# Side-chain recognition between a minibinder and a B3/B4 domain protein

The target was a B3/B4 tRNA-binding domain-containing protein from the Terrabacteria group.

Target sequence: MNISINQSLFTMNDQFKIGLIHYNKIVVAESPQMIKGRTQLYQEHLFLDLQDSPLTERPGIQEWRKLWKFFGADPNRYRHSAESLMRRIAKQNYLTPFHSAVDLNNFFSLQYEIPIGIYDIATIQDPIEIALGDENTGYDGLNGRYNALTNILYSKDKLGAFGSPFVDSSRTAVTEKTTDALQIFYLRPSLSVDDCEQLLATAGKMFTQVNGGDFKVSLLSFHNQSTTY

Starting minibinder sequence: SKEQEEFMKRYKKLAEEVKEYKKDRIKKAKSEKDAREAADKLGTLLYLSGFIAFIYATIPPGELDMDELERMYDEVKKLFKYYMK

Here is the predicted structure of the unmutated complex.
Amino acid sequence: MNISINQSLFTMNDQFKIGLIHYNKIVVAESPQMIKGRTQLYQEHLFLDLQDSPLTERPGIQEWRKLWKFFGADPNRYRHSAESLMRRIAKQNYLTPFHSAVDLNNFFSLQYEIPIGIYDIATIQDPIEIALGDENTGYDGLNGRYNALTNILYSKDKLGAFGSPFVDSSRTAVTEKTTDALQIFYLRPSLSVDDCEQLLATAGKMFTQVNGGDFKVSLLSFHNQSTTY
Amino acid sequence: SKEQEEFMKRYKKLAEEVKEYKKDRIKKAKSEKDAREAADKLGTLLYLSGFIAFIYATIPPGELDMDELERMYDEVKKLFKYYMK
Repeated sequence: MNISINQSLFTMNDQFKIGLIHYNKIVVAESPQMIKGRTQLYQEHLFLDLQDSPLTERPGIQEWRKLWKFFGADPNRYRHSAESLMRRIAKQNYLTPFHSAVDLNNFFSLQYEIPIGIYDIATIQDPIEIALGDENTGYDGLNGRYNALTNILYSKDKLGAFGSPFVDSSRTAVTEKTTDALQIFYLRPSLSVDDCEQLLATAGKMFTQVNGGDFKVSLLSFHNQSTTY
Repeated sequence: SKEQEEFMKRYKKLAEEVKEYKKDRIKKAKSEKDAREAADKLGTLLYLSGFIAFIYATIPPGELDMDELERMYDEVKKLFKYYMK
């Protein structure tokens, strides 16, 4: 599995980073109570925080909205998944448990305040590239709609687009039958390499403590623009 | 430990206060909608209190992360104060 970032993204911002975790031999099932409880408590924490201060004043949200504008996208129309989750939480429209892969993915996305996607590797064909969409880029999303990704950061494989910090495709969704998964972290450019590596290692360890299996971390950046799994 | 015993005393007192407040709010509710909202939100506080007790009961005393438990207690307490006002 070969994964790369389109070089044009580094021309736009040389601090651009993508975190990758490859999981193998995992078991996806109902989330354990320890994860359900911690996720519910964190959502209540966010609810209270968001009553006291606007979501748009959070530095991570501000940074991503500026990046969206720089790419040529409207952040009010194309909210990244973490911002979308937090807007639901501000109204007590909380996430409910789905399964141990998605639930943990959402938990990390909320805690780190970054968009994170998780995809079934069995549905993906080499090579994988992360790029900006053009007028012909889009797919049927998990939101039940066709999603145009013009000027939107996205992931594609040999079959086409499959993921984005905006919305994920239905084609690559993780299920309870998934044994190998790719997790893509859309890291904020302001995070240092060391902070990103620690974040990824912590996330991978926690994920495999719950789901079993093994994990391998990669960080793609200006100085390391591709990896092979 | 004595720190862990004092934590549990504070936790139990908070859980009892939430239970009593929930009963009173439901009893004094002026509409079915008002009663249902109180039951749902204060019931969630009791669930989260139960989750703290679950952690305390299932993790060996030497392995308990007391900083995490204190943060969880503080979050439940903050949420309770929010609903009281």

All structures and binding outcomes described here came from computed models of the complex, and none was measured.

## Helix 3 and the target surface from R38 to L48

What the binder replacement R71F did, in essence, was boost predicted binding over the starting design. The arginine, on helix 3, had found no stable partner on the target, whereas the phenylalanine lay against target L41 and H45. Two contacts also appeared elsewhere, between binder L48 and target E44 and between binder I59 and target M34. A flat, nonpolar ring probably suited the leucine and histidine surface better than a flexible, charged chain did. This design became the current lead.

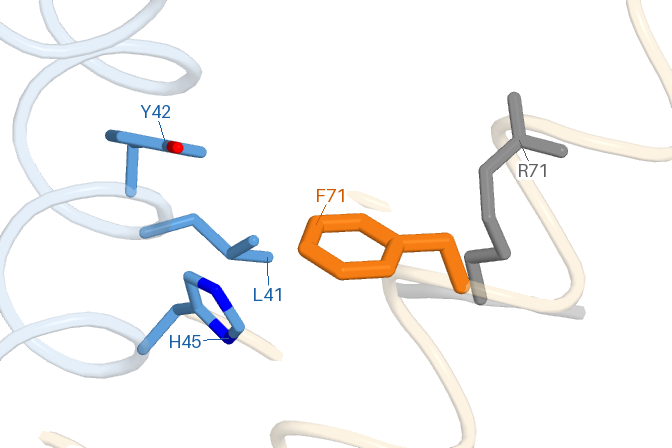
The R71F replacement beside target L41, Y42 and H45, with the old side chain in gray, the new one in orange and target residues in blue. In every panel, a dashed line is a polar contact in that particular model; the text counts only contacts that most of the models share.

Next E68L was examined, also on helix 3, and modelled binding was diminished by it. The glutamate had formed a salt bridge with target R38, which the leucine only grazed, and binder F54 and I59 both lost their hold on target M34. A nonpolar group may have been a poor neighbour for the charged arginine, but this design alone could not separate the cost of adding leucine from that of removing glutamate. The current lead kept E68.

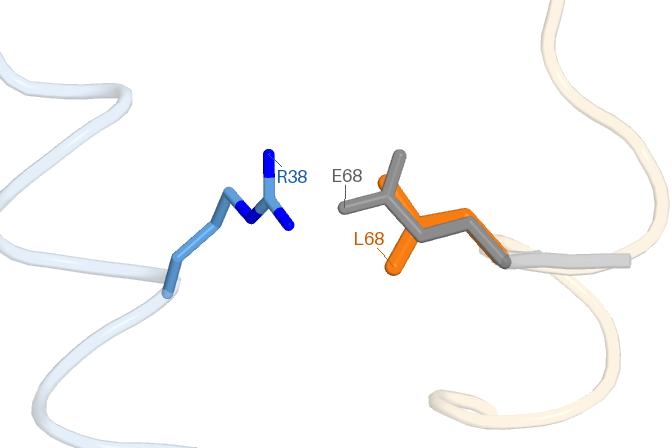
The E68L replacement and target R38.

For the Y82K variant, predicted affinity declined sharply. The tyrosine, near the end of helix 3, had rested against target F47 and L48. With lysine there, the binder could no longer be placed on the target with any certainty, so no new contacts could be read. The likely explanation was that this hydrophobic pair needed a broad ring to cover it, which a slender, charged side chain could not supply. Y82 was retained.

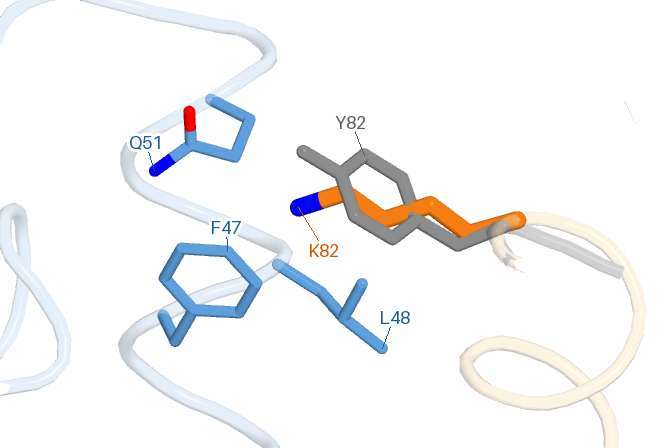
The Y82K variant laid onto the earlier design's pose, with target F47, L48 and Q51.

Under E75T, the computed affinity of the binder moved upward. In the middle of helix 3, the glutamate had touched target L41 and H45 and formed a hydrogen bond to the histidine. Threonine gave up that bond but stayed against both residues and added target E44, while binder L79 reached target F47. Removing a negative charge near E44 may have helped, as may the fit of a compact side chain against the target helix. E75T joined R71F in the current lead.

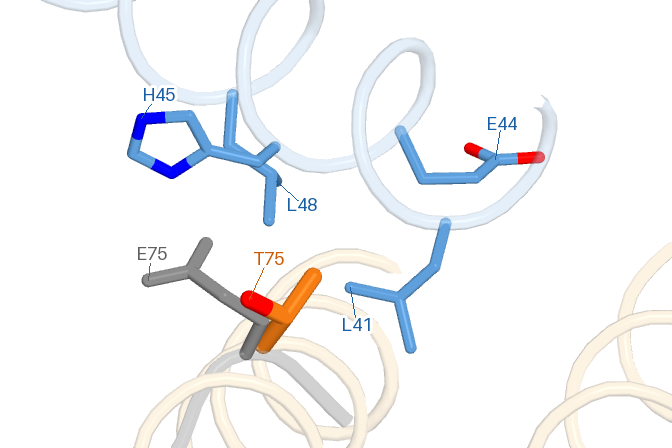
The E75T replacement with target L41, E44, H45 and L48.

## Helix 2 and its neighbours on helix 3

When Y47H and T75K were assessed together, the binder was predicted to underperform the current lead by a wide margin. On helix 2, Y47 had made a hydrogen bond to target Q33 and leaned on target Q40, and the shorter histidine maintained neither contact. On helix 3, lysine formed a hydrogen bond to target H45 but lacked threonine's contacts with target L41 and E44. Binder F71 also lost a contact with target Y42. Since both helices gave up contacts at once, the decline could not be assigned to either replacement, and neither was kept.

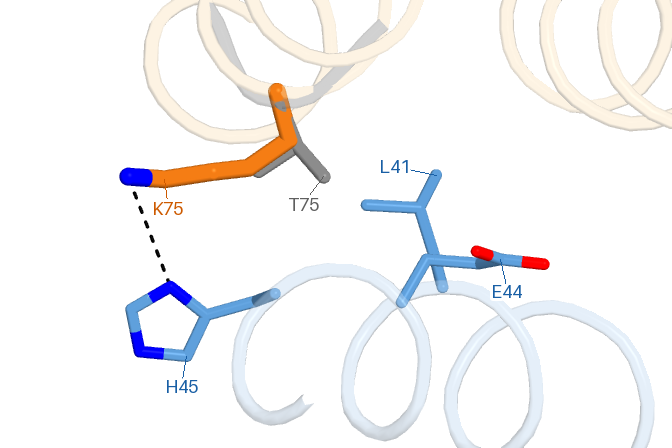
The T75K replacement with target L41, E44 and H45.

After K41Q, the binder showed approximate parity with the current lead in predicted affinity. This helix 2 lysine had formed a hydrogen bond to target Q92 in the starting design, but it had no persistent partner in the current lead, and glutamine found none either. Exchanging one unengaged polar side chain for another apparently mattered little, even though binder L79 slipped away from target F47. The replacement was not carried forward.

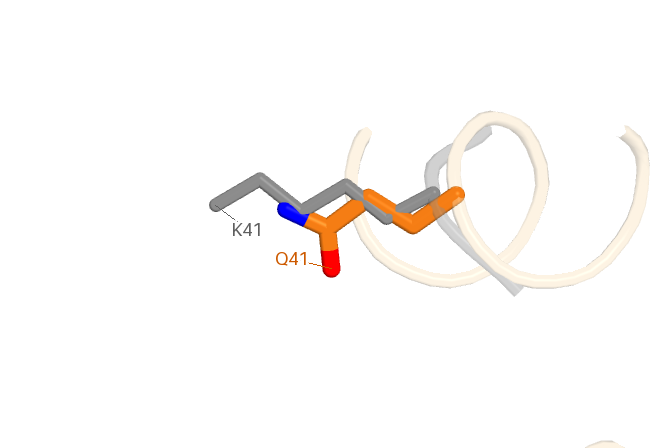
The K41Q replacement, with no target residue near enough to be drawn.

What I55A did, basically, was leave modelled binding as it was. The isoleucine on helix 2 had contacted target M34, and alanine still did so with only a methyl group. The contact between binder L79 and target F47 again disappeared without evident cost. Much of the isoleucine's bulk thus seemed dispensable, perhaps because other binder residues, including F51, also covered the methionine. The current lead was unchanged.

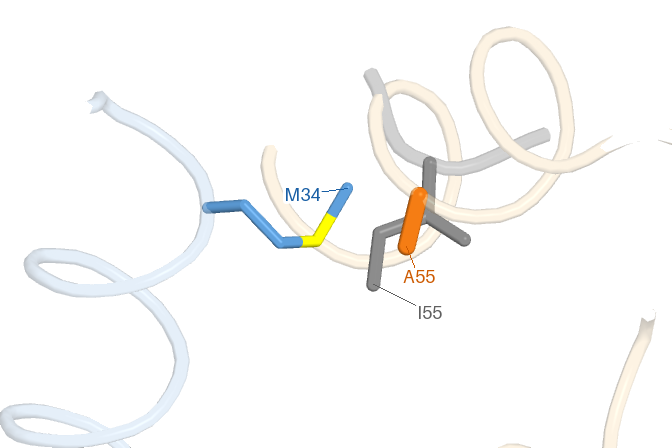
The I55A replacement and target M34.

The pair T58W and M72F was examined next, and predicted binding was diminished by it. At the end of helix 2, threonine had brushed target M34, whereas tryptophan made no lasting contact despite its size. On helix 3, phenylalanine preserved the methionine's contact with target L41 and extended to target R38. Around target L41, binder F51 gained a contact while binder F71 lost one. An extra ring may have disturbed an already well-filled region, although its effect could not be separated from that of the tryptophan. Both replacements were dropped.

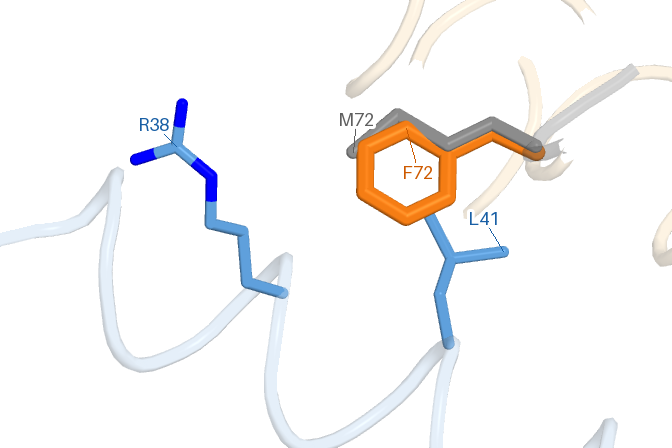
The M72F replacement with target R38 and L41.

For the variant carrying I55V and A57N, both on helix 2, computed affinity improved. Valine sat against target M34 as isoleucine had, and neither alanine nor asparagine at binder position 57 engaged the target consistently. The contacts therefore did not explain the gain, and neither replacement was tried alone. Both were carried into the current lead, alongside R71F and E75T.

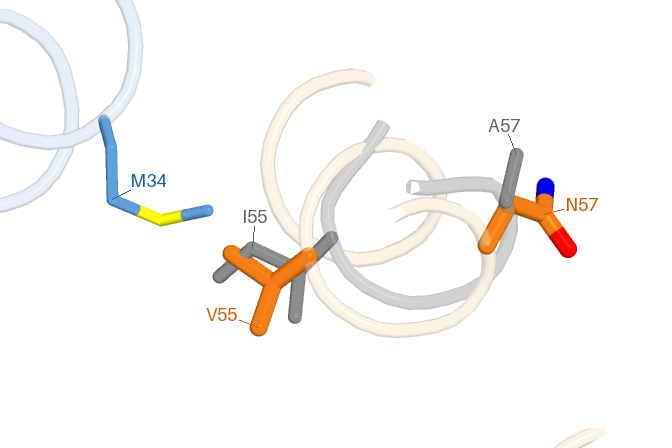
The I55V and A57N replacements with target M34.

## The centre and rim of the site around target L41

Under E68A and F71Y together, predicted affinity hardly moved. Alanine abolished the salt bridge from helix 3 to target R38. Tyrosine kept the ring contacts with target L41 and H45, though not the one with Y42. Elsewhere, binder T44 gained target Q40, while binder I59 lost target M34 and binder T75 lost target E44. Unless the two replacements offset each other, the salt bridge was dispensable and either aromatic ring could serve at position 71. The current lead stayed as it was.

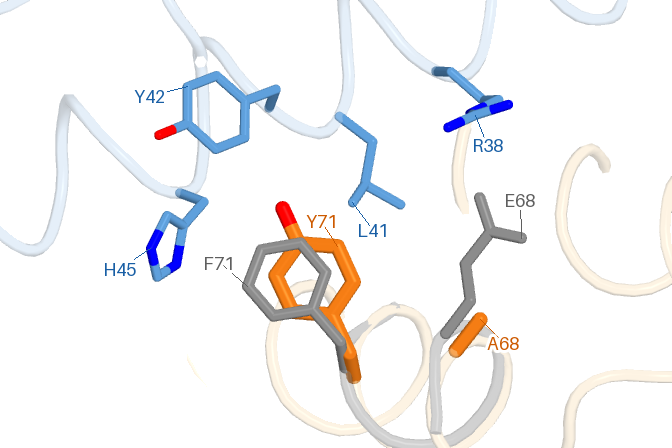
The F71Y and E68A replacements with target R38, L41, Y42 and H45.

Assessed with both F51G and T75F, the binder fell far short of the current lead in the predictions. F51 on helix 2 had spanned target M34, G37 and R38, and T75 on helix 3 had fitted against target L41, E44 and H45. The variant yielded no reliable binding arrangement. Glycine removes a side chain entirely and tends to destabilize a helix, while phenylalanine demands much more room than threonine. Either change, or both, could have been responsible, and neither was adopted.

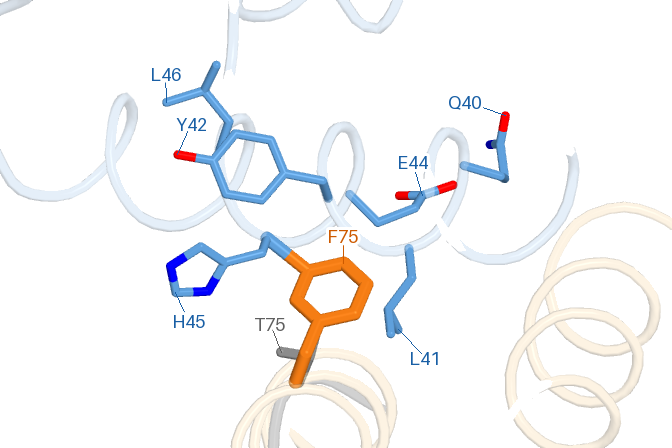
The T75F replacement with target Q40, L41, Y42, E44, H45 and L46.

After T44Y, the binder's expected affinity was about level with that of the current lead. The helix 2 threonine had only skimmed target Q40 and E44, whereas tyrosine formed hydrogen bonds to both and lay along E44. Target L41 gained a contact with binder F51 but lost one with binder F71, and the hydrogen bond from binder Y83 to target Q92 disappeared. These changes may have cancelled out. Hydrogen bonds at an exposed surface also often yield little, because they replace bonds to water. T44 remained in place.

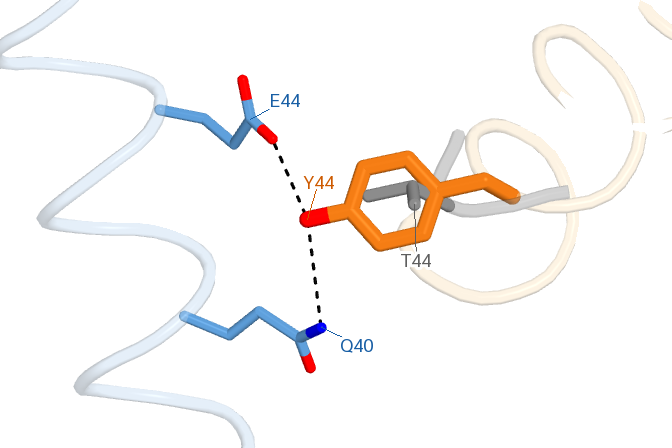
The T44Y replacement with target Q40 and E44.

What F51T did was reduce predicted binding. Threonine still met target G37 and R38 and also touched L41, but it did not reach M34 as the phenylalanine had. Binder F71 parted from target L41, and binder Y83 lost its hydrogen bond to target Q92. Those two losses had been tolerated with T44Y, which pointed to the missing ring as the more likely cause. A glycine such as target G37 leaves a shallow hollow on a helix, and phenylalanine probably filled it more completely. F51 was kept.

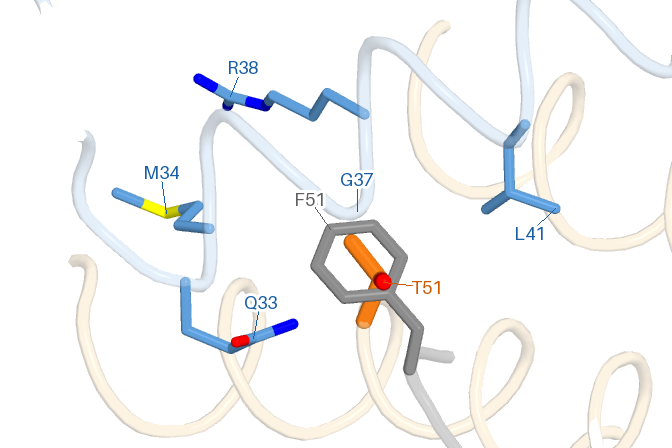
The F51T replacement with target Q33, M34, G37, R38 and L41.

When T75L was examined, modelled binding to the target was diminished. Leucine touched the same target residues as threonine, namely L41, E44 and H45, but binder F71, one helical turn away, lost its contact with target Y42. The contacts offered only a partial explanation, since the design containing F71Y had lacked that contact without penalty. The larger leucine may have fitted less comfortably between the helices, or suited the polar E44 and H45 less well. The current lead retained T75.

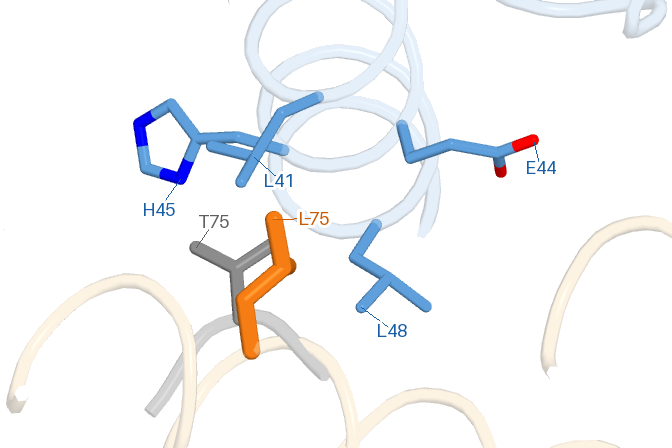
The T75L replacement with target L41, E44, H45 and L48.

For the E68Q variant, predicted affinity held roughly steady. Glutamine resembles glutamate in shape but lacks its charge, and it made no sustained contact in place of the salt bridge to target R38. This single replacement supported what the design containing E68A had suggested, that the bridge contributed little. The earlier decline with E68L therefore probably arose from leucine itself. E68Q was not carried forward.

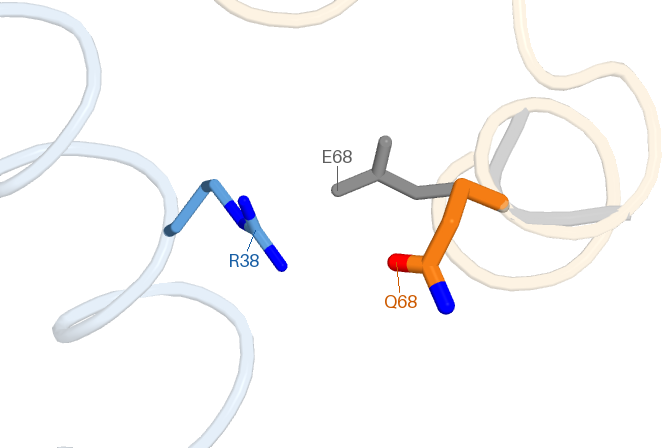
The E68Q replacement and target R38.

## The assembled interface

The best design overall carried I55V, A57N, R71F and E75T. It was predicted to bind far better than the starting design, and its interface was modelled with confidence.

Final sequence: SKEQEEFMKRYKKLAEEVKEYKKDRIKKAKSEKDAREAADKLGTLLYLSGFIAFVYNTIPPGELDMDELEFMYDTVKKLFKYYMK

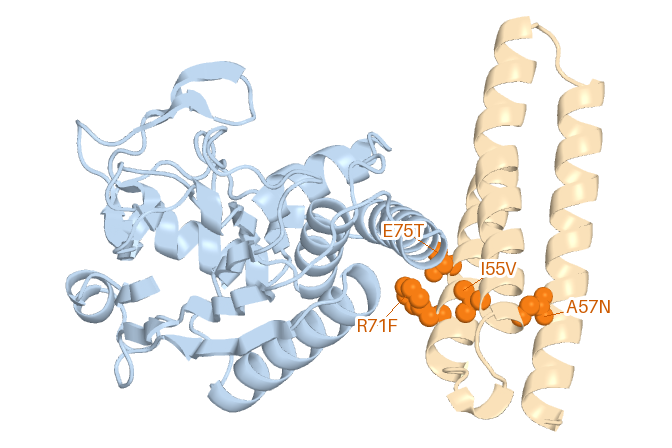
The whole final complex, with the target in pale blue, the binder in pale orange and the side chains that differ from the start as orange spheres.

The predictions favored aromatic side chains spaced along two binder helices, covering the target's helical surface from Q33 to L48. Binder F51 lay over target M34, G37 and R38, binder F71 over target L41, Y42 and H45, and binder Y82 over target F47 and L48. Single replacements supported the value of each ring. Binder Y47, which engaged target Q33 and Q40, may have belonged with them, but it was changed only as part of a pair. Binder L48, F54, I59, M72 and L79 supplied further nonpolar contacts and Y83 a hydrogen bond to target Q92, although none was tested individually.

Between the rings, the predictions favored modest size. At binder position 75, the small, uncharged threonine did better than glutamate or leucine, and a small nonpolar side chain sufficed at position 55. Polar contacts at the rim counted for less, since added hydrogen bonds at position 44 brought no net gain and position 68 accepted glutamine in place of glutamate. The choices to avoid, by these predictions, were lysine at position 82, a small residue in place of the ring at 51, and leucine at 68 or 75, along with the pairs Y47H with T75K, T58W with M72F, and F51G with T75F.